The starting design is a nanobody (VHH) of 122 residues, and the prediction finds no reliable way to seat it on its target, a DUF4296 domain-containing protein from Niabella. All structures and outcomes here are computed rather than measured, with each effect judged by comparing how a structure prediction model rates the interfaces.

Target sequence: MKLIFIFFIPFLLFCRPLNAQQPSGSSPQPKVVDAFLDFLTEKIHLTPTERNQMRPLIVGYFSETRRINKTITDPLQREQERAALKISYRKSFTPILGNQRATRFFTEEQLFRRKIREVLKGRNVKKN

Starting nanobody: QVQLQESGGGLVQPGGSLRLSCAASGFTLSTILASWVRQAPGEGREWVSYIGPGGGSEYYARSVKGRFTIARDNVKNTLYLLMDSLKSDDTAVYYCARLGLNRPSFKVFQHWGQGTQVTVSS

The two are predicted to dock like this:
Amino acid sequence: MKLIFIFFIPFLLFCRPLNAQQPSGSSPQPKVVDAFLDFLTEKIHLTPTERNQMRPLIVGYFSETRRINKTITDPLQREQERAALKISYRKSFTPILGNQRATRFFTEEQLFRRKIREVLKGRNVKKN
Amino acid sequence: QVQLQESGGGLVQPGGSLRLSCAASGFTLSTILASWVRQAPGEGREWVSYIGPGGGSEYYARSVKGRFTIARDNVKNTLYLLMDSLKSDDTAVYYCARLGLNRPSFKVFQHWGQGTQVTVSS
């Protein structure tokens, strides 16, 4: 193979600066998003239209939360950034859900995350 | 300046195929959630498909799963929707949309293109 790895690296390095703007936060798995939407539908009574409109926002919100958790090591700065993120997403939720349900979203998210952590702990104990 | 420009709509017979394109400028598609949204006359908007940032998960609404394919060309900074086995129920204006976060301000934003008409009729 006379195509030297070095010549391919300059092209990848040009693309890598664009990918360096891509934080470590990845898109959440669709099954997790579906489970959360099912949970929300029960708790705050989403209509089918509201569920459809909320889904892309939830994907974005989960992706950014994951990025904050993985990249910010200072606990106080991490909490500040998570709070700022929630305030910004609440503004996007409000036209869909109204003020009260847009705020309740975050309480229900916290309960959902606790429920998921408890399930995963049970599975890990059984595997070990 | 941020722009999304859809193209590729038209009139097609049931069972036909179309490819929609969305040329993006002023931002990098791979850094945001990029999506297709449709609106039939007198109906609300429906999120049809999206692709996550960085080459992530793809989503399809149940009504189009198995028939539509979302794709992103990072070199051309263009989003595609490949539509196969079209039905009369797919008749709508199709919008390209982006969802993202402005990091300095923490503002969530949604930007929409002007839309392209898809009409499926015999």
């Amino acid at each position: 193979m006379k195509l030297i790895f070095i010549f391919f690296i300059p092209f990848l390095l040009f693309c890598r600066p664009l990918n360096a703007q891509q934080p470590s936060g990845s898109s959440p798995q669709p099954k997790v998003v579906d489970a959360f939407l099912d949970f929300l539908t029960e708790k705050i009574h989403l209509t089918p239209t509201e569920r459809n409109q909320m889904r892309p926002l939830i994907v974005g919100y989960f992706s950014e939360t994951r990025r904050i958790n993985k990249t910010i090591t200072d606990p106080l700065q991490r909490e500040q950034e998570r709070a700022a993120l929630k305030i910004s997403y609440r503004k996007s939720f409000t036209p869909i859900l109204g003020n009260q349900r847009a705020t309740r979203f975050f309480t229900e998210e916290q309960l959902f995350r606790r429920k998921i952590r408890e399930v995963l702990k049970g599975r890990n104990v059984k595997k070990n | 300046q941020v722009q999304l420009q859809e193209s590729g709509g038209g009139l097609v017979q049931p069972g036909g195929s179309l490819r929609l394109s969305c040329a993006a400028s002023g931002f990098t598609l791979s850094t945001i959630l990029a999506s297709w949204v449709r609106q039939a006359p007198g109906e609300g908007r429906e999120w049809v498909s999206y692709i996550g940032p960085g080459g992530g998960s793809e989503y399809y609404a149940r009504s189009v799963k198995g028939r539509f394919t979302i794709a992103r060309d990072n070199v051309k900074n263009t989003l595609y929707l490949l539509m196969d086995s079209l039905k009369s129920d797919d008749t709508a204006v199709y919008y390209c949309a982006r969802l993202g976060l402005n990091r300095p301000s923490f503002k969530v934003f949604q930007h929409w293109g002007q839309g392209t008409q898809v009409t499926v009729s015999s």

Numbering runs sequentially along each chain and follows no antibody scheme. Every variant is made from the best design so far and compared with it.

P53I, in CDR2, comes out ahead in the prediction and is carried forward. The nanobody now has a defined pose, in which I53 makes a backbone hydrogen bond to S27 in a loop of the target. Proline restricts the backbone and has no amide hydrogen, so replacing it may free CDR2 to meet that loop.

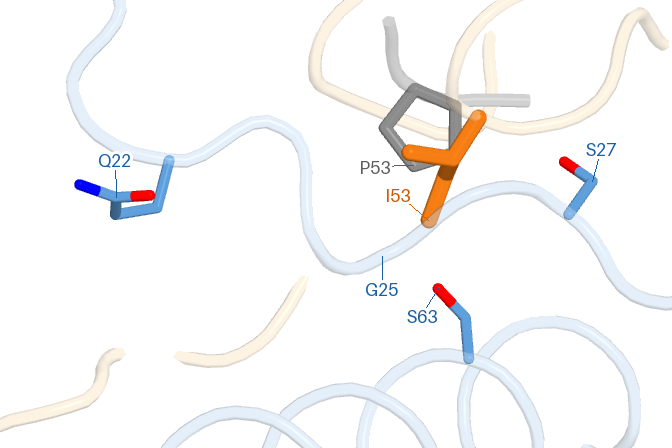
P53I near target Q22, G25, S27 and S63, with the old side chain in gray, the new one in orange and target residues in blue. In every panel, a dashed line is a polar contact in that particular model; the text counts only contacts that most of the models share.

With G52S, one position earlier, the modelled interface deteriorates, so glycine stays. Both residues only graze target S27, but the variant loses the contact between framework W47 and target Q53. Serine gains nothing locally, and its own contacts do not explain that more distant loss.

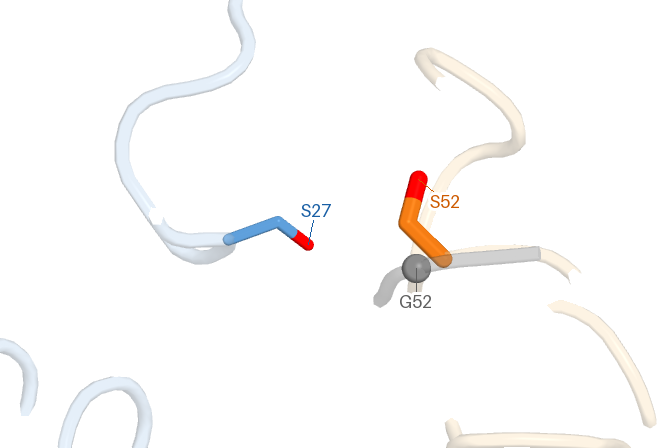
G52S beside target S27.

The CDR3 pair L101R/V108N falls far behind and is dropped. Beforehand, L101 rests against target E64 and L85, and V108 against target Y89; afterwards, the nanobody cannot be placed with confidence. Trading two hydrophobic side chains for charged and polar ones probably spoils the fit against the target's helices, though the damage cannot be assigned to either mutation.

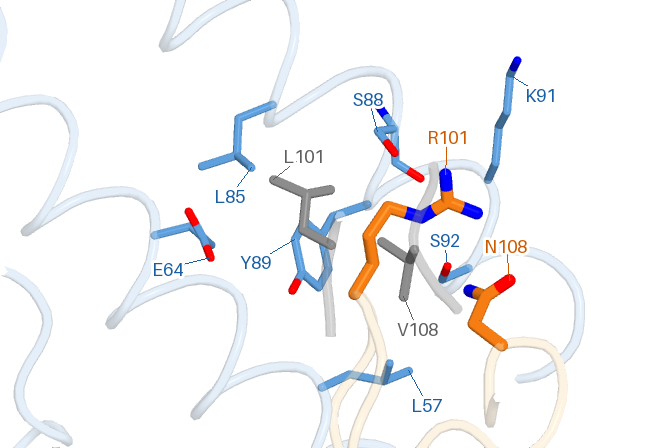
L101R/V108N laid onto the earlier design's pose, with target residues including E64, L85, S88 and Y89.

G52K is predicted to impair binding and is not kept. Where glycine sits lightly against target S27, lysine leaves the complex without a dependable pose. A long, charged side chain may be hard to accommodate so close to the target loop.

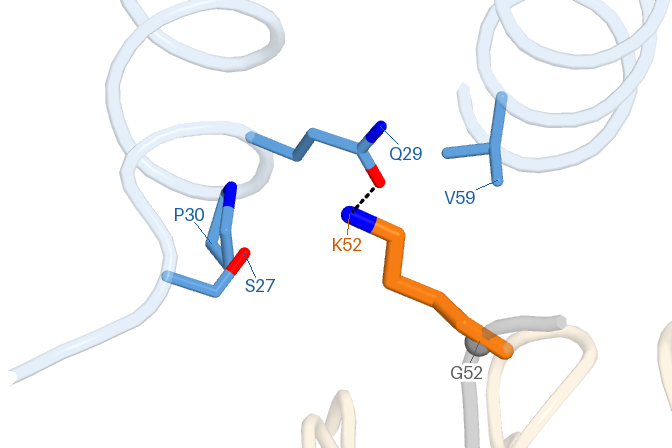
G52K with target S27, Q29, P30 and V59.

L33T, in CDR1, comes out far behind in the prediction and is discarded. Leucine lies against P56 and V59 on a target helix, whereas the threonine variant has no trustworthy placement. These two target residues offer a nonpolar surface, which a shorter side chain bearing a hydroxyl probably covers poorly.

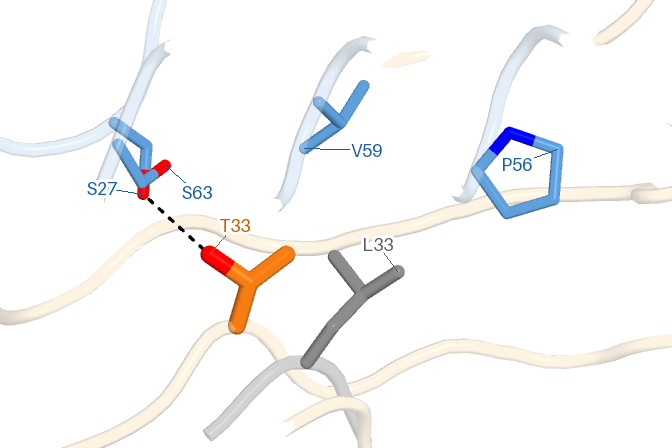
L33T with target S27, P56, V59 and S63.

With L33I, the modelled interface improves greatly, making P53I/L33I the best design so far. Leucine touches both target P56 and V59, while isoleucine keeps only V59, so the gain does not come from reaching more residues. Isoleucine is as large and about as hydrophobic as leucine but branches closer to the backbone. That shape may let the surrounding nanobody surface settle better on the helix.

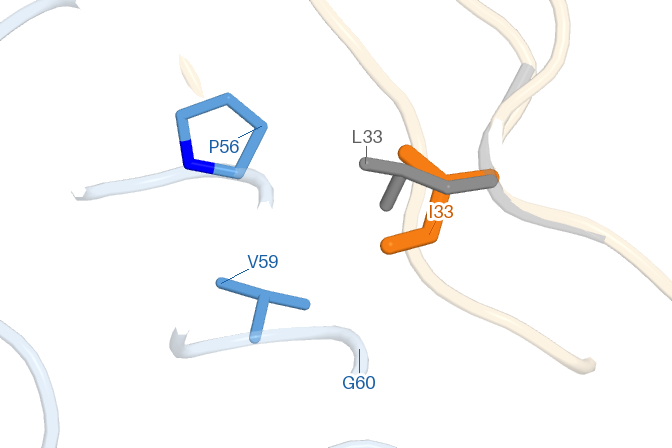
L33I with target P56, V59 and G60, the old binder laid onto the new pose.

G54N/F106Y, which changes CDR2 and CDR3 together, comes out behind and is set aside. Position 54 remains peripheral, brushing target Q22 instead of S24. Y106 keeps phenylalanine's contacts with target E81, A84 and L85 and its backbone hydrogen bond to S88. It also reaches target I68 and forms hydrogen bonds to R67 and E81.

The pose shifts, and binder V108 gains a backbone hydrogen bond to target S88. These added contacts do not account for the decline, a useful reminder that more hydrogen bonds need not mean a better interface.

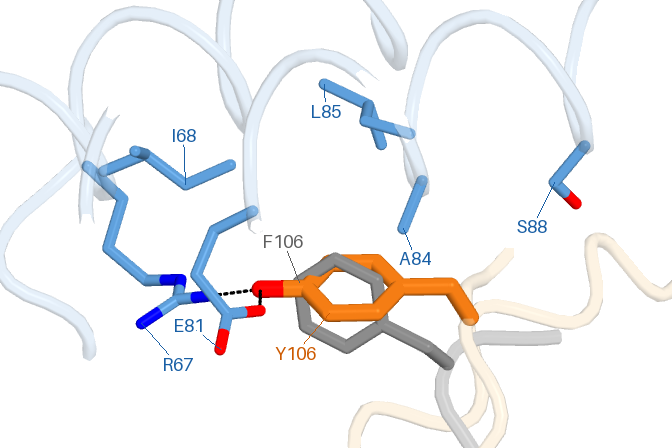
F106Y with target R67, I68, E81, A84, L85 and S88, the old binder laid onto the new pose.

Y59Q/R103D is predicted to impair binding severely, and neither mutation is kept. In the best design so far, Y59 of CDR2 leans on target R55. R103 of CDR3 forms a salt bridge with target E81 while lying against the similarly charged R67. The variant has no convincing pose. Aspartate might suit R67, but it would repel E81, and glutamine removes the aromatic face next to R55. Either loss, or both, could be responsible.

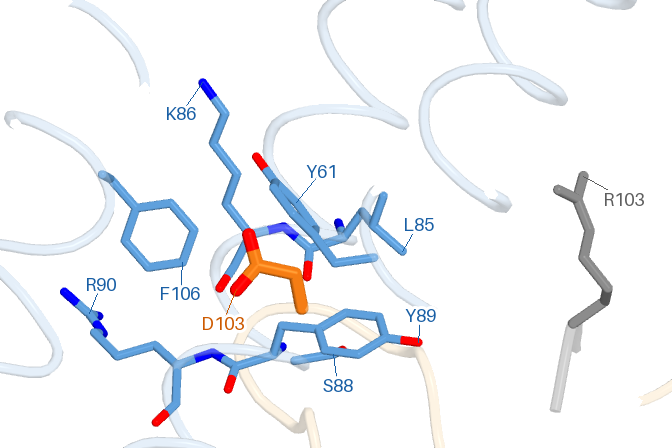
R103D laid onto the earlier design's pose, with target residues including Y61, L85, K86, S88, Y89 and R90.

L101Y is predicted to improve binding and joins the design. Tyrosine meets the same target residues as leucine, E64 and L85, while binder F106 loses its contact with L85. A ring tipped with a hydroxyl plausibly suits a spot between a hydrophobic residue and an acidic one, although no new hydrogen bond appears.

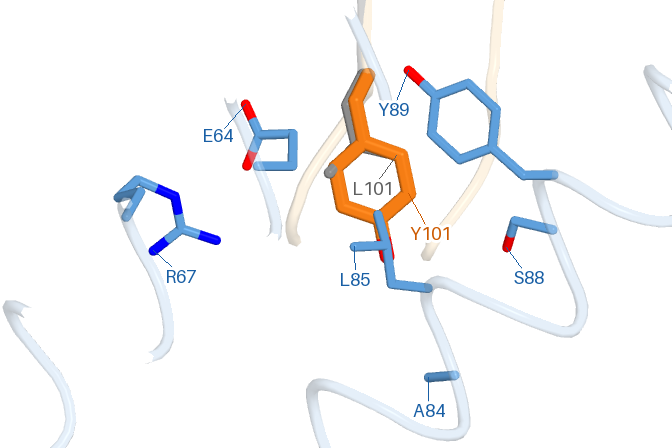
L101Y among target E64, R67, A84, L85, S88 and Y89.

With I33M, the modelled interface deteriorates sharply, so isoleucine stays. Methionine touches target P56 as well as V59, but its neighbours are disturbed. Binder Y50 trades target P56 for V59, and binder W47 loses both its hydrogen bond and its packing with target Q53. The longer, flexible side chain seems to gain its extra contact at their expense.

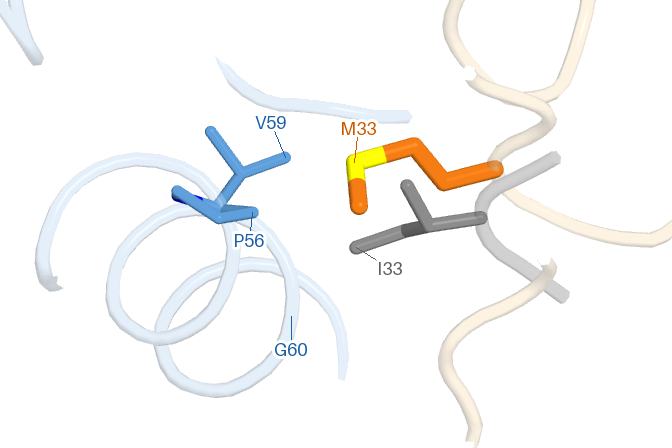
I33M against target P56, V59 and G60.

I32V, also in CDR1, leaves the prediction essentially unchanged and is not adopted. Neither side chain keeps up a contact with the target, which probably explains why trimming a methyl group matters so little, even right beside position 33.

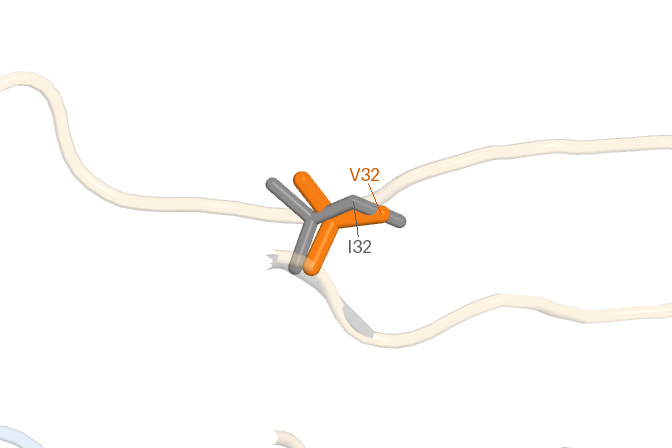
I32V, with no target residue near enough to be drawn.

V108W comes out far behind and is rejected. Valine nestles against target S88 and Y89, and with tryptophan the prediction no longer settles on a pose. The likely problem is bulk, since a large double ring may not fit where a compact valine lies close to the helix.

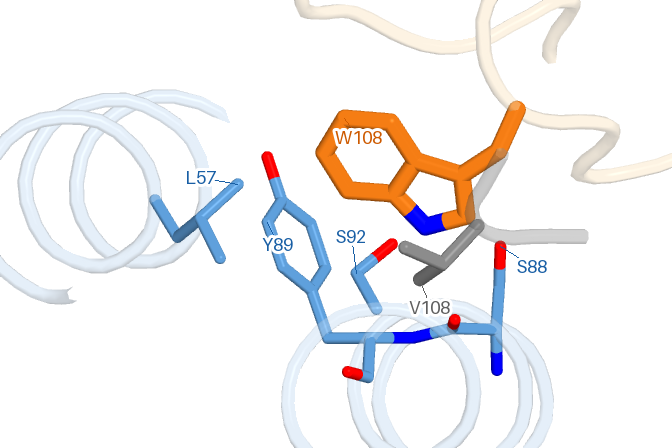
V108W with target L57, S88, Y89 and S92.

G52I finishes about level with the best design so far, which keeps its glycine. Isoleucine turns a glancing touch on target S27 into packing against S27 and V59. However, the pose moves, and hydrogen bonds are lost from binder R45 and W47 to target Q53, and from binder I53 to target S27. The gains and losses appear to cancel.

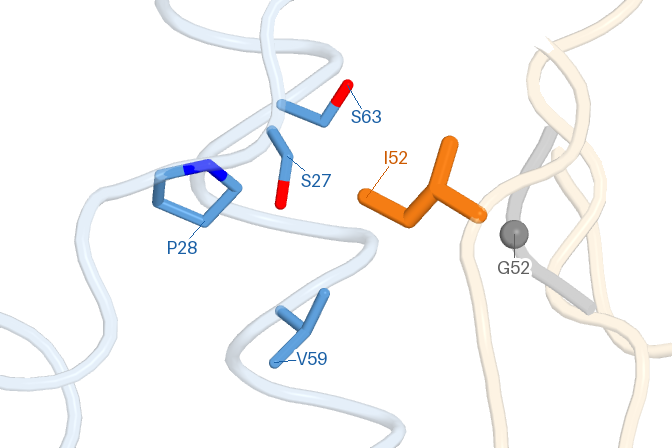
G52I with target S27, P28, V59 and S63.

G56I, further along CDR2, is predicted to weaken binding greatly and is dropped. Glycine skims target S27, whereas isoleucine, in a shifted pose, only just reaches target Q80. The backbone hydrogen bonds from binder I53 to target S27 and from binder F106 to target S88 both disappear. Glycine may permit a turn in CDR2 that a branched residue cannot adopt, with consequences across the interface.

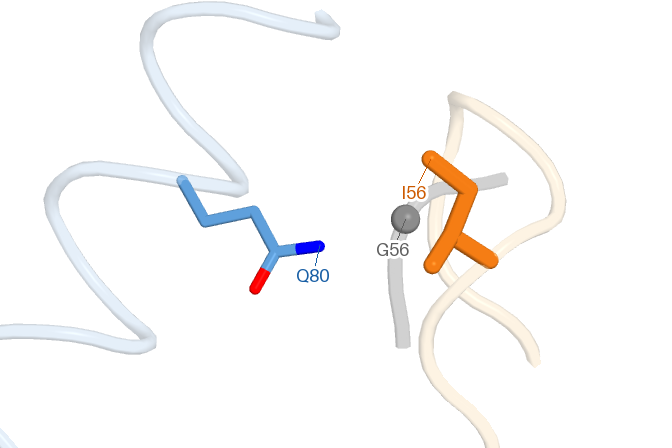
G56I with target Q80, the old binder laid onto the new pose.

I33Q lands far behind in the prediction and is not retained. Glutamine keeps the contact with target V59, adds one with P56 and forms a hydrogen bond to the P56 backbone. Yet the nanobody shifts: its R45 and W47 lose their hydrogen bonds to target Q53, W47 stops packing against target N52, and Y50 comes against target V59. As with methionine, a longer side chain seems to gain locally while loosening the framework's hold.

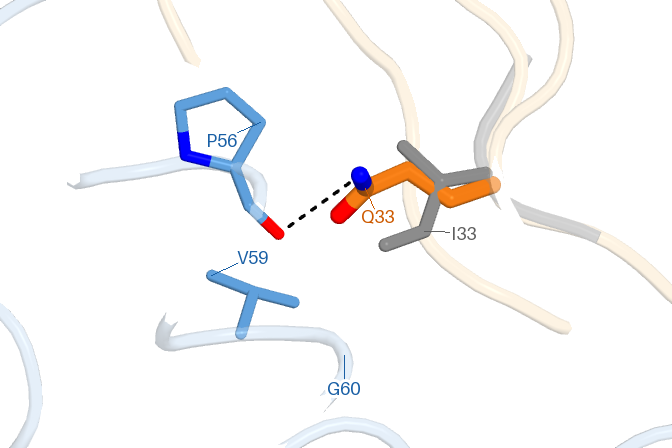
I33Q with target P56, V59 and G60, the old binder laid onto the new pose.

I33T makes the modelled interface much worse, and isoleucine again remains. Threonine gives up target V59 and finds no lasting partner. Binder Y50 picks up V59, while binder W47 loses its hydrogen bond to target Q53. Threonine branches at the same carbon as isoleucine, so branching alone appears insufficient without the hydrophobic bulk.

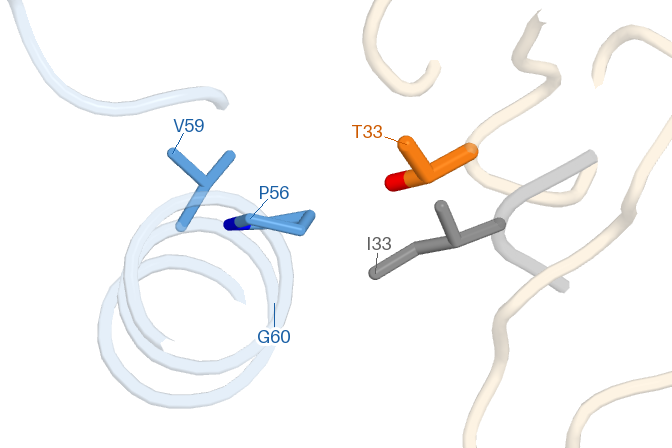
I33T near target P56, V59 and G60.

G54D/F106R comes out ahead in the prediction, and both mutations are carried forward. G54 has no consistent target contact at this stage, and D54 lightly touches target S26 and S27. R106 preserves phenylalanine's contact with target A84 and its backbone hydrogen bond to S88, and replaces simple packing against E81 with a salt bridge.

The gain comes even though binder W47 loses its packing with target N52 and its hydrogen bond to Q53. Pairing a positive charge with E81 is a plausible explanation, but neither mutation is tested alone, so the credit belongs to the pair.

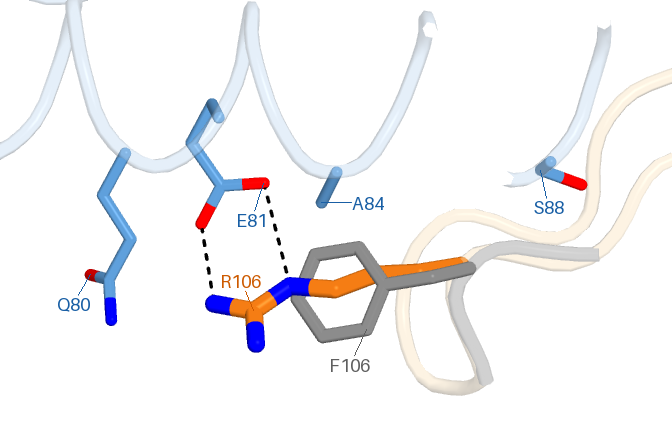
F106R with target Q80, E81, A84 and S88.

L29S/G52L makes no appreciable difference to the prediction and is not taken up. Position 29, in CDR1, has no stable target contact as either residue, while L52 presses on target S27 where glycine only brushes it. Binder I32 gains a contact with target G60, I33 one with target P56, and D54 a hydrogen bond to target S26. Against that, binder L99 loses target P56 and R106 loses its backbone hydrogen bond to target S88. Contacts seem to be redistributed from CDR3 to the other loops for no net benefit.

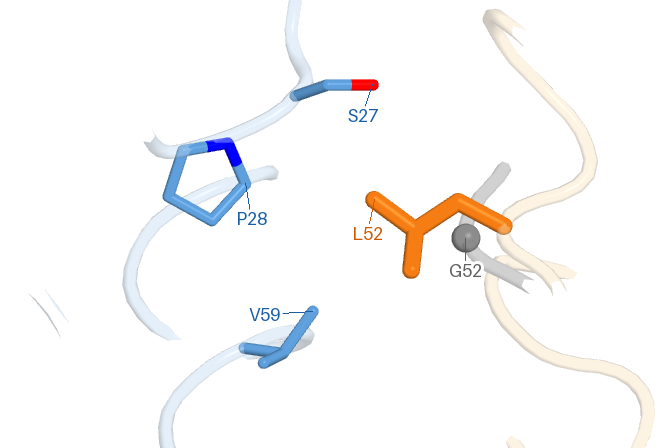
G52L with target S27, P28 and V59.

The best design overall is L33I/P53I/G54D/L101Y/F106R. It comes out far ahead of the starting nanobody, and its interface is predicted with confidence.

Final sequence: QVQLQESGGGLVQPGGSLRLSCAASGFTLSTIIASWVRQAPGEGREWVSYIGIDGGSEYYARSVKGRFTIARDNVKNTLYLLMDSLKSDDTAVYYCARLGYNRPSRKVFQHWGQGTQVTVSS

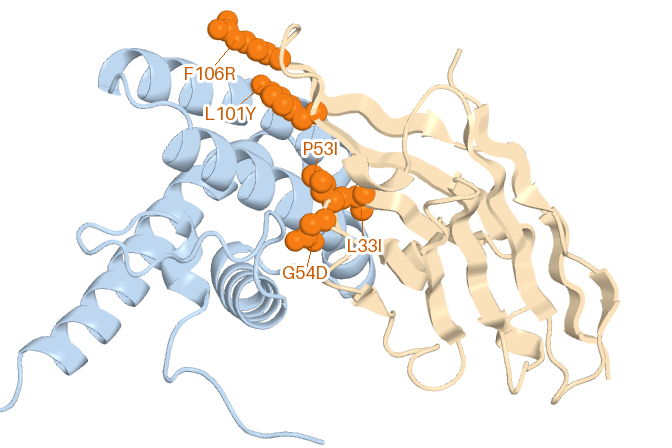
The whole final complex, with the target in pale blue, the binder in pale orange and side chains that differ from the start as orange spheres.

Against this target, the predictions favor a binder that covers the helical surface around target P56 and V59, with CDR3 extending over target E64 and the stretch from E81 to Y89. Binder position 33 is particularly selective. Isoleucine against V59 does far better than leucine, the longer methionine and glutamine, or the smaller, polar threonine. Around it, binder R45 and W47 hold the N52 and Q53 end of the target helix, Y50 and Y59 engage target R55, and L99 covers target P56 and L57.

In CDR3, the favored side chains are a tyrosine at 101 against target E64 and L85, and a compact valine at 108 against target S88 and Y89. Arginines at 103 and 106 form salt bridges with target E64 and E81 respectively in the final model, although both positions are tested only in double mutations. In CDR2, the predictions prefer isoleucine over proline at 53, with its backbone hydrogen bond to target S27, and glycine at 56. Aspartate at 54 is favored together with R106. Nothing tried at 52 beats glycine, though nonpolar replacements are tolerated.

The changes to avoid are serine or lysine at 52, added bulk at 56 or 108, and the paired swaps L101R/V108N, Y59Q/R103D and G54N/F106Y. An extra local contact deserves caution whenever it comes with a shifted pose, because none of the variants that move the nanobody from its established seat comes out ahead in the prediction.